Target: flavodoxin from Clostridia.

Target sequence: MKKVSIIYWSNGGNVEIMANAIAEGASIGDVEVETKNVADSSLEDVLNSDAVAFGSPAMINDEIEEIDMKPFIESLKGIDINNKPLVLFGSCGWRETTFIDKWQEQMKEFGFNVIGKIVVRDSVEKKDIQRSKELGKLLAQV

Starting binder, a two-helix minibinder and the first baseline: NEEVARVRREYDKFKSDFLQNIAKRAEAYKRSGDPRGDEVIAKMYKQLEIAEREYREKLERLLQ

Modelled complex:
């Protein structure tokens, strides 16, 4: 059975909404889908999944969340990722969208196959939910 | 202007949500007795301080 894990940090709920939409899109066929706040996640959630999604809002210095998400991501450095498919998602609110591009480059350096990304600026709209579901479907079909 | 209004609104929402997250996390640490609690809460307040500085700098640029 294919397993997809969606691991995120959310401030005001936008990233959580996107995580749930990705999970819904990945819930096709015989796919096991798990959605977890990063604080409840572990390295095994990544290693035991066939595909993963990581989510965070833009925080200080236009980087991912520093207290929970960043240490989790750093713990993956040096692990044999073996081109595991990855989707990145996030929100920027009043900040800039560029944090997601920096995060994508970091994940490529760690050995992930980044197959998609999405950033919402303000509120999550219907189009963002639809696109998030499409990214979930991509994760399920790898 | 519309961009200034949007940035003010989005920062206000961010700050309100972040303060709620601080409060929830502080209460959880108090309940559990986790010894890391004071350090983490202090970090969160520092992050809010930095975010406010970044916000004010962005507003200043938009209002020029």

Each effect reported here is read from a structure prediction model's scoring of the interface; the structures are computed as well, and nothing on this page has been measured.

## L63->R

The change replaces a greasy leucine with a long, positively charged arginine. L63 is the second-to-last residue of the binder, at the tail of helix 2, and in the baseline it makes no steady contact with the target.

The predicted affinity of the L63->R mutant, set against the baseline, comes out about even, so the starting binder remains the baseline. R63 finds no steady partner on the target either. The likely reason is position: a side chain that doesn't reach the target has little chance to help or hurt the interface, even when its charge and polarity change completely.

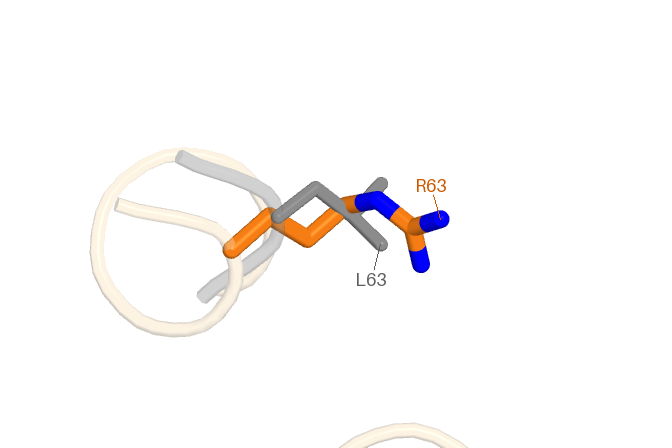
Close-up of L63->R, with the old side chain in gray and the new one in orange; no target residue is close enough to be drawn in blue. Each close-up shows one of several predicted models, with close polar atoms joined by dashes; some don't hold up in repeat predictions, and the text doesn't count them.

## F18->Y

This change adds a hydroxyl group to an aromatic ring. F18 sits midway along helix 1 and lies against the target's N11 and M59, one polar neighbor and one greasy one.

The F18->Y mutant shows improved predicted binding to the target, and it becomes the new baseline. Y18 keeps its contacts with the target's N11 and M59 and adds one with W9. The backbone of residue 18 also now hydrogen-bonds to N11. Elsewhere, the binder's E54 gains contact with the target's I60, while Q47 gives up its hydrogen bond to E66. A plausible reading is that tyrosine suits this mixed surface because it keeps the flat ring and adds a polar tip.

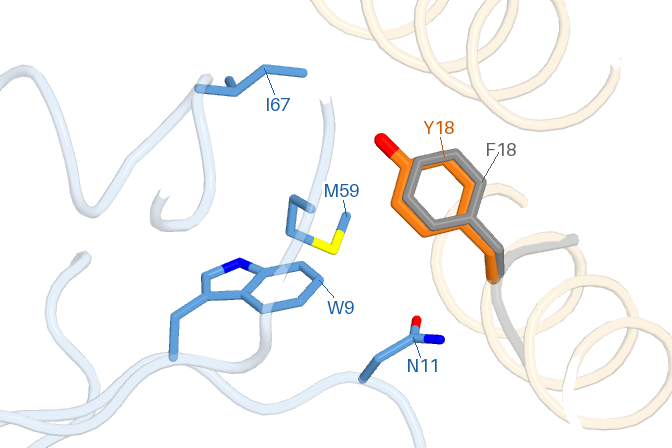
Close-up of F18->Y, with the target's W9, N11, M59 and I67 drawn.

## D38->E

The change lengthens an acidic side chain by one carbon and keeps its negative charge. D38 is near the start of helix 2 and has no steady contact with the target in the baseline.

In the model, D38->E renders the binder no more or less sticky toward the target, to within a small margin. The F18->Y design stays the baseline. E38 makes no steady contact either, so the extra length doesn't bring this position into the interface. With the charge unchanged and no target residue in reach, there is little here for the interface to respond to.

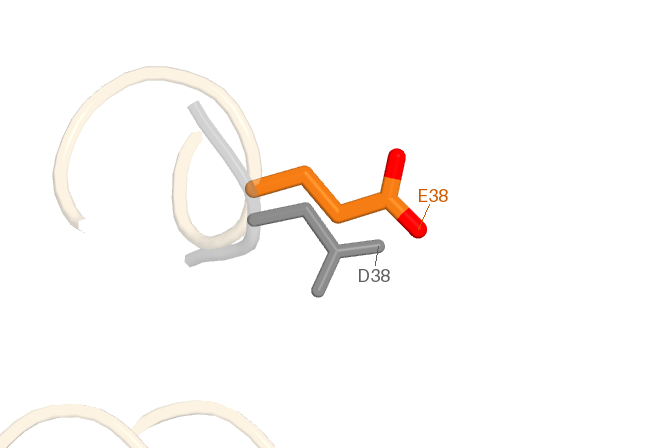
Close-up of D38->E; no target residue is close enough to be drawn.

## R6->K

One positively charged side chain replaces another. R6, near the start of helix 1, is busy in the baseline: its side chain hydrogen-bonds to the backbone of the target's G93, forms a salt bridge with D122, and lies against both R121 and D122. The closeness to R121 also puts two positive charges side by side.

After R6->K, the predicted affinity for the target is lower, and the baseline is kept. K6 only grazes the target's R121; the bond to G93 and the salt bridge with D122 are both gone. The neighboring E10 picks up a side-chain hydrogen bond to the backbone of W94 but loses its contact with D122. Lysine has the charge but not arginine's broad, multi-pronged polar group, which probably explains why it can't hold the same set of partners.

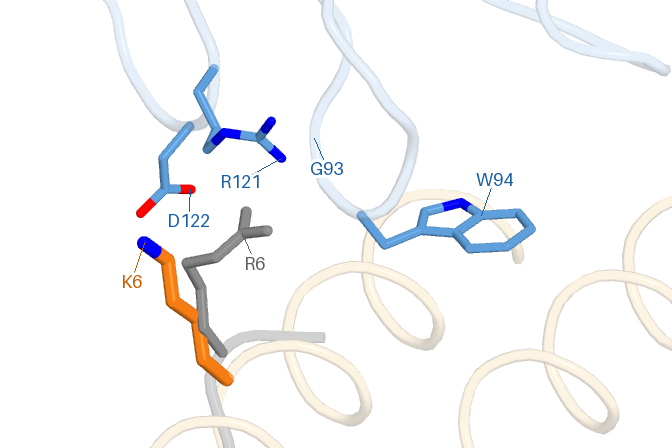
Close-up of R6->K, with the target's G93, W94, R121 and D122 drawn.

## R25->Q

The change swaps a charged side chain for a neutral polar one. R25 lies in the later part of helix 1, where its one listed contact is a salt bridge with the target's D68.

Carrying R25->Q, the binder is predicted to attach to the target less firmly, and the baseline doesn't move. Q25 rests on the target's I67 instead, and the whole pose shifts. In the new pose the binder's E3 and E10 form salt bridges with R121, and R9 forms one with D122, while R6 loses its bond to G93, its salt bridge with D122 and its contact with R121. Glutamine has no charge to offer D68, so losing that ionic anchor may be what lets the binder slide. The new salt bridges don't appear to make up for it.

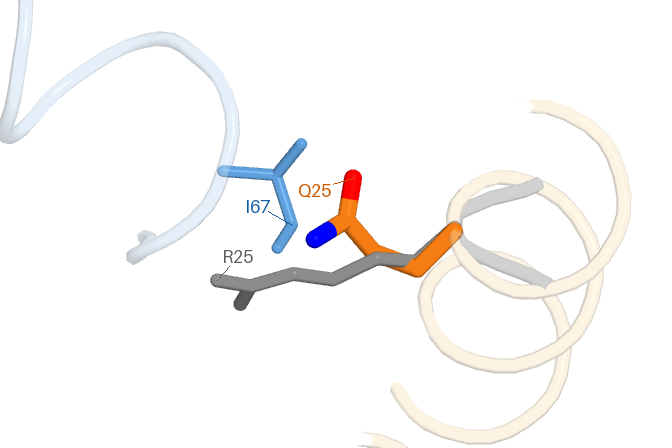
Close-up of R25->Q, with the old binder laid onto the new pose and the target's I67 drawn.

## E54->D

This change shortens an acidic side chain by one carbon and keeps the charge. E54 sits in the second half of helix 2. In the baseline it forms a salt bridge with the target's R95, hydrogen-bonds through its side chain to the backbone of N61, and lies against I60.

After E54->D, the binder is expected to hold on to the target far more loosely than the baseline does, so the mutant is dropped. D54 merely skims N61, W94 and R95, with neither the salt bridge nor the hydrogen bond left. Further away, Q47 regains a hydrogen bond to E66, and the backbone bond from Y18 to N11 disappears. Since the charge is the same, reach is the likely problem: aspartate seems too short to engage these partners.

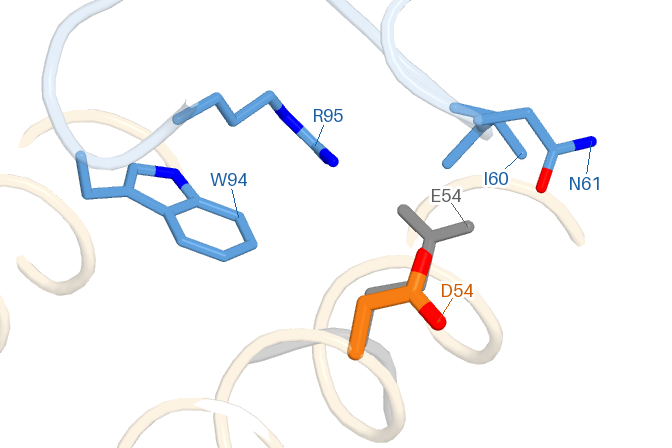
Close-up of E54->D, with the target's I60, N61, W94 and R95 drawn.

## Q47->N

Here an amide side chain is shortened by one carbon. Q47 is in the middle of helix 2 and lies against the target's I60 and E66.

The predicted affinity of the Q47->N mutant, set against the baseline, comes out roughly even, and the baseline stands. N47 still touches I60 and now hydrogen-bonds to E66, while E54 loses its contact with I60. A gained polar contact and a lost greasy one may simply offset each other. In any case, the amide's exact length doesn't seem critical here.

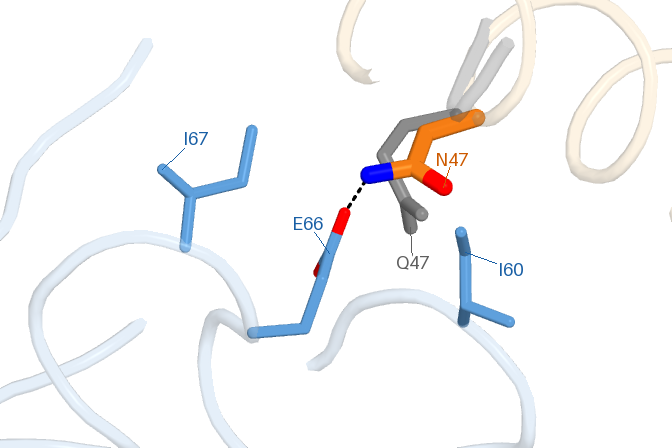
Close-up of Q47->N, with the target's I60, E66 and I67 drawn.

## E10->M

The change trades a negative charge for a flexible, greasy side chain of similar length. E10, in the first half of helix 1, lies against the target's G93, W94 and D122. Its charge sits close to that of D122, which is also negative.

The E10->M mutant shows essentially unchanged predicted binding to the target, and the baseline stays in place. M10 touches the same three residues, now without the clash of like charges, although R6 loses its contact with R121. Methionine's similar size probably lets it fill the same space, and relieving the repulsion brings no visible gain.

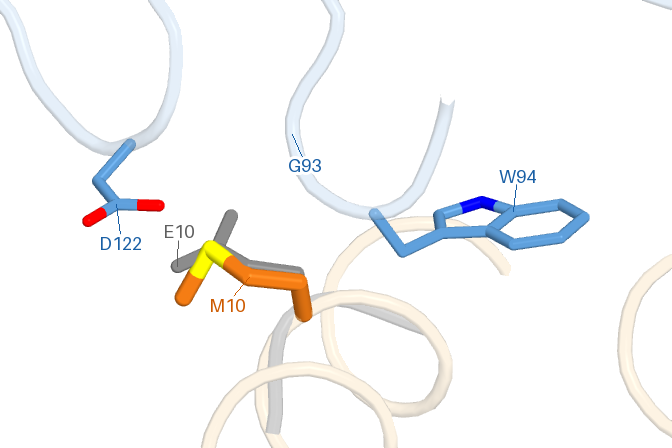
Close-up of E10->M, with the target's G93, W94 and D122 drawn.

## D17->N

The change removes a negative charge while keeping the side chain almost the same size. D17 is midway along helix 1, against the target's N11 and G12.

In the model, D17->N renders the binder about as sticky toward the target as before, and the baseline is unchanged. N17 touches N11 and G12 just as D17 does; the only listed loss is the contact between R6 and R121. Both of the target residues here are uncharged, which fits with the negative charge being dispensable.

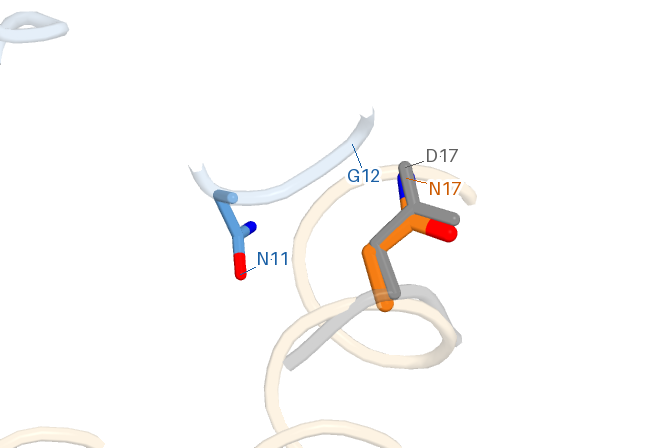
Close-up of D17->N, with the target's N11 and G12 drawn.

## R25->F

The change returns to R25, the partner of the target's D68, and replaces its long charged chain with a bulky aromatic ring.

After R25->F, the predicted affinity for the target is much lower, and the baseline holds. The model no longer settles on a trustworthy placement for the binder, so no new contacts can be described. Phenylalanine can't form a salt bridge with D68, and a greasy ring next to an acidic residue is a poor chemical match, which is the likely reason.

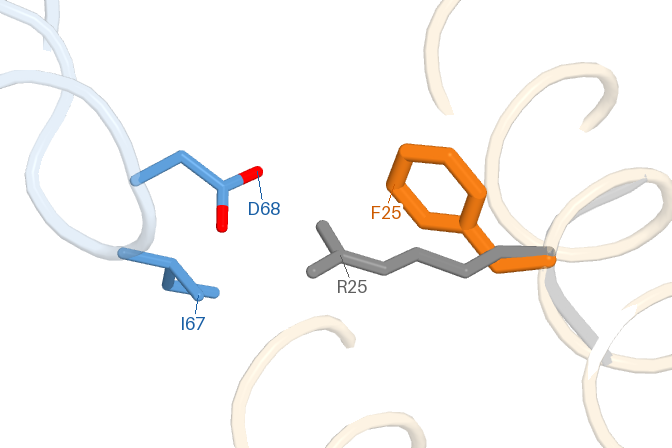
Close-up of R25->F, with the mutant laid onto the earlier design's pose and the target's I67 and D68 drawn.

## V7->L

This change makes a greasy side chain slightly larger. V7 is near the start of helix 1 and only brushes the target's W94.

Carrying V7->L, the binder is predicted to attach to the target less firmly, so V7 is kept. The contacts look better at first glance: L7 rests properly against W94, and F14 now touches it too. However, R6 loses its side-chain hydrogen bond to the backbone of G93. That loss may outweigh the added greasy contact, but the contacts alone don't settle it.

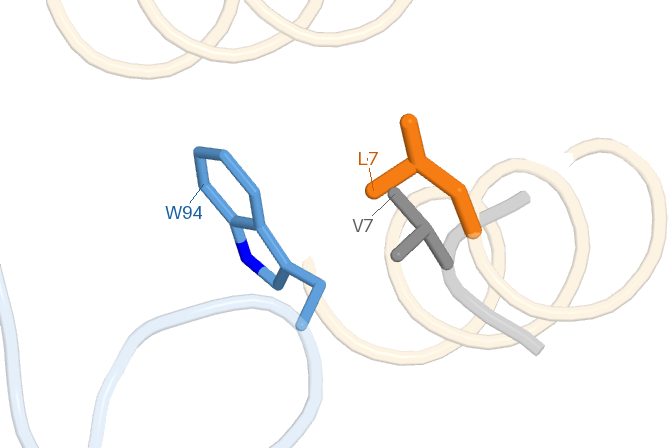
Close-up of V7->L, with the target's W94 drawn.

## Y18->A

The change cuts the tyrosine at position 18 back to a single methyl group. In the baseline, Y18 covers the target's W9, N11 and M59, and its backbone hydrogen-bonds to N11.

After Y18->A, the binder is expected to hold on to the target more loosely than the baseline does, and Y18 stays. A18 just touches N11. Around it, the network to N11 rearranges: the backbone of D17 gains a bond to N11, but F14 loses its own backbone bond, N21 loses its side-chain bond to the backbone of N11, and D17 loses its contact with G12. The simplest inference is that alanine is too small to fill the space the ring occupied.

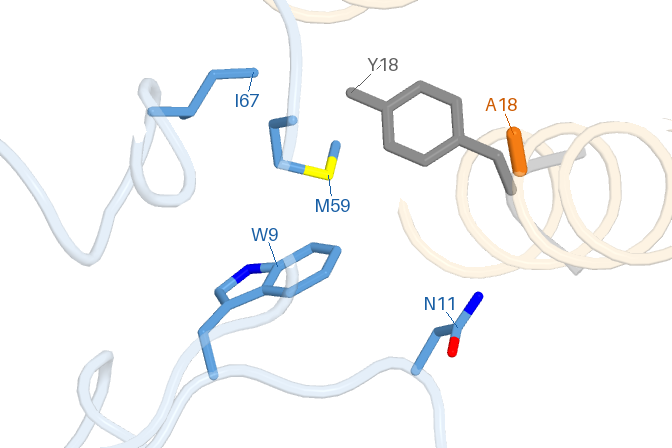
Close-up of Y18->A, with the target's W9, N11, M59 and I67 drawn.

## R6->Y

The change puts an uncharged aromatic residue at position 6, where the baseline arginine bonds to the backbone of G93 and pairs with the target's D122 beside R121.

The predicted affinity of the R6->Y mutant, set against the baseline, comes out about even, and R6 remains. Y6 keeps a side-chain hydrogen bond to the backbone of G93, lies against G93 and D122, and hydrogen-bonds to R121. The salt bridge is gone, but so is the crowding of two positive charges. Tyrosine's size and polar tip probably let it replace one set of contacts with another of similar worth.

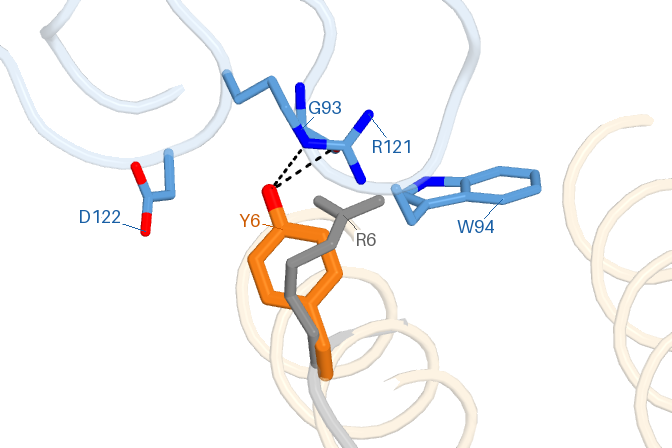
Close-up of R6->Y, with the target's G93, W94, R121 and D122 drawn.

## R25->M

This change keeps a long, flexible side chain at position 25 but removes the positive charge that pairs with the target's D68.

The R25->M mutant shows greatly reduced predicted binding to the target, and the baseline is kept. Again the model gives no reliable placement, so there are no contacts to compare. Methionine is flexible and fairly long, which makes the missing charge the more likely cause.

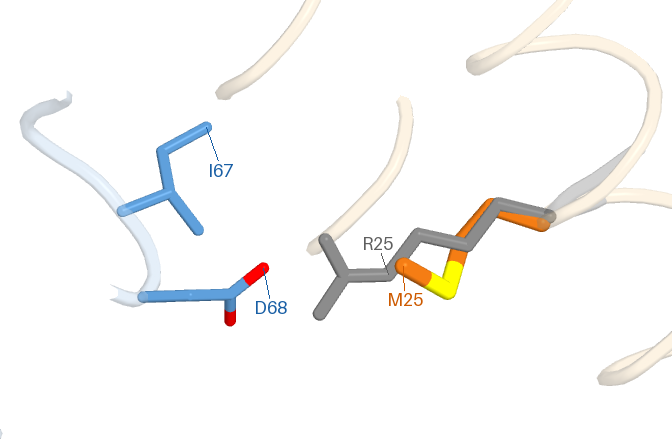
Close-up of R25->M, with the mutant laid onto the earlier design's pose and the target's I67 and D68 drawn.

## E54->Y

The change replaces the acidic side chain at position 54 with a large aromatic one. The baseline glutamate pairs with the target's R95, bonds to the backbone of N61 and touches I60.

In the model, E54->Y renders the binder far less sticky toward the target, and E54 stays. The predicted placement is too uncertain to read contacts from. Tyrosine has no negative charge to offer R95 and is much bulkier than glutamate, and either difference could account for the drop.

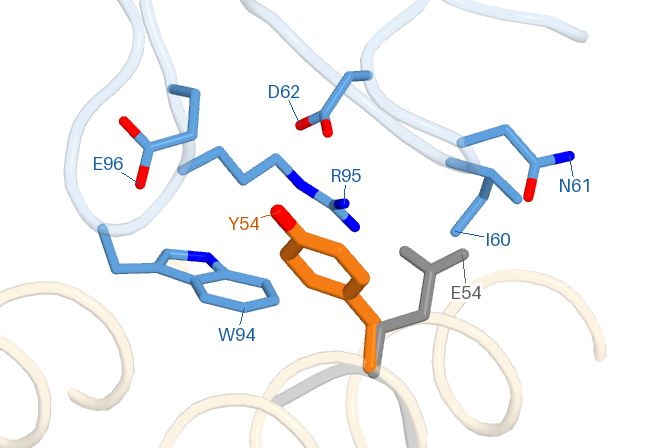
Close-up of E54->Y, with the mutant laid onto the earlier design's pose and the target's I60, N61, D62, W94, R95 and E96 drawn.

## Q47->I

The change replaces a polar amide with a branched, greasy side chain in the middle of helix 2. The baseline Q47 lies against the target's I60 and E66.

After Q47->I, the predicted affinity for the target is higher, and the mutant becomes the new baseline, now carrying both F18->Y and Q47->I. I47 keeps the contacts with I60 and E66 and adds one with I67. With two isoleucines of the target close by, a greasy side chain is likely a better match than an amide.

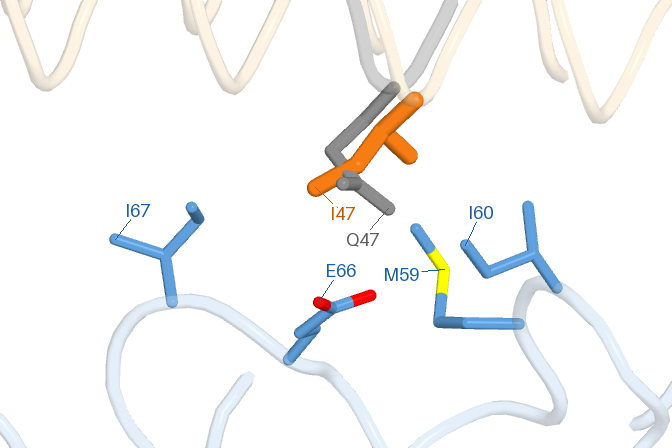
Close-up of Q47->I, with the target's M59, I60, E66 and I67 drawn.

## D17->Q

The change makes the side chain at position 17 longer and neutral. D17 still lies against the target's N11 and G12 in the baseline.

Carrying D17->Q, the binder is predicted to attach to the target with about equal firmness, and the baseline stays as it is. Q17 touches the same two residues. Neither the lost charge nor the extra length seems to matter much at this spot, probably because both neighbors are uncharged and the contact survives.

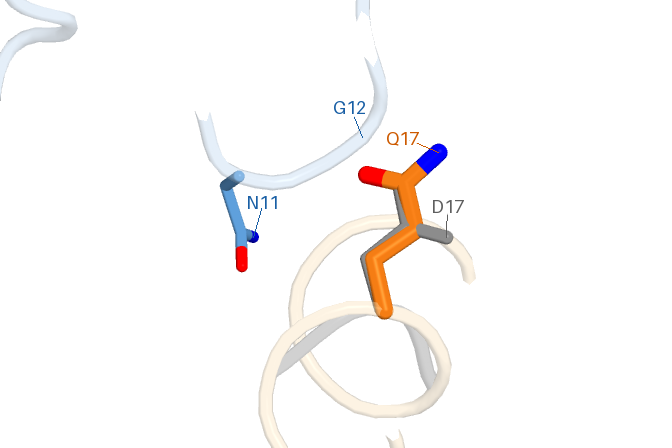
Close-up of D17->Q, with the target's N11 and G12 drawn.

## V40->I

The change adds one carbon to a greasy side chain near the start of helix 2. V40 barely reaches the target's I67 in the baseline.

After V40->I, the binder is expected to hold on to the target about as tightly as the baseline does, so V40 is retained. I40 grazes I67 just as lightly. The extra carbon is apparently too small a step to turn a passing touch into a real contact.

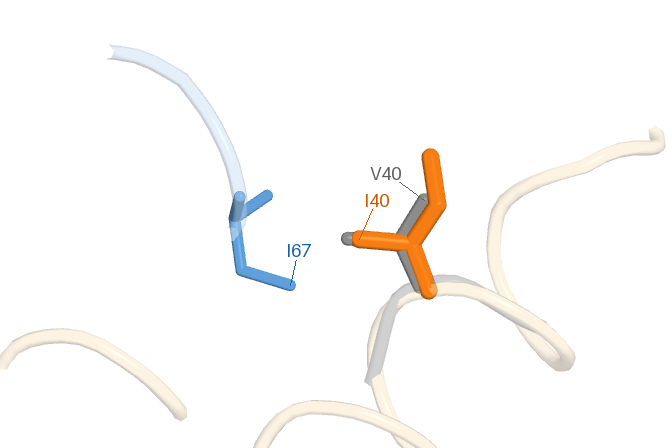
Close-up of V40->I, with the target's I67 drawn.

## Best design

The best design is the starting binder with two changes, F18->Y and Q47->I. Its predicted binding is far better than that of the start, and its modelled interface is a confident one.

Final binder: NEEVARVRREYDKFKSDYLQNIAKRAEAYKRSGDPRGDEVIAKMYKILEIAEREYREKLERLLQ

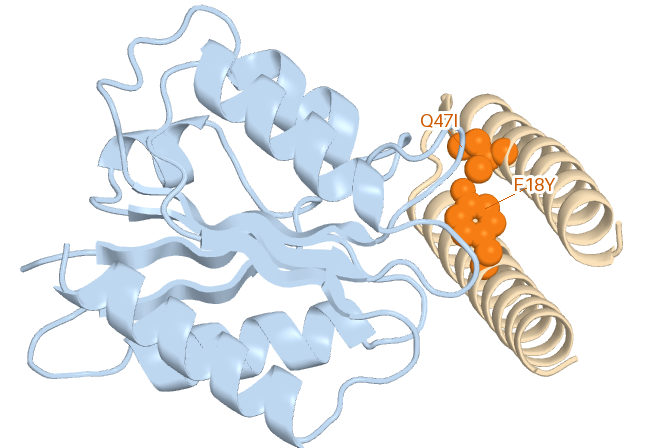
The whole final complex, with the target in pale blue, the binder in pale orange and the side chains that differ from the start as orange spheres.

## What this target wants from a binder

The predictions favor a binder that pairs charges at a few fixed points and fills the space between them with well-matched greasy and aromatic side chains.

Two charged positions matter most. Position 25 favors arginine, facing the target's D68: glutamine weakens the predicted binding, and phenylalanine and methionine cost far more. Lysine is untested there. Position 54 favors glutamate, which reaches both R95 and the backbone of N61. Aspartate has the charge but not the length, tyrosine has neither the charge nor the shape, and both are predicted to do great harm.

Position 18 favors a full aromatic ring with a polar tip, set among W9, N11 and M59. Tyrosine is predicted to beat phenylalanine, and alanine leaves too little behind. Position 47 favors a greasy, branched side chain against I60 and I67; the two amides tried there rank about level with each other, below isoleucine.

Position 6 needs a side chain that can bond to the backbone of G93 and stay against D122. Arginine and tyrosine both do so and rank alike, while lysine does neither and falls behind. A positive charge alone is therefore not enough, nor is it strictly required.

Positions 10 and 17 are tolerant: neutral replacements keep the same contacts and the same predicted strength. Positions 38, 40 and 63 have little or no contact with the target, and the single change tried at each makes no clear difference.

The main things to avoid are removing the charge at position 25, shortening or replacing the glutamate at position 54, and shrinking the ring at position 18. Extra greasy bulk isn't automatically useful either: at position 7, leucine gains contact with W94 and still comes out behind valine, for reasons the contacts only partly explain.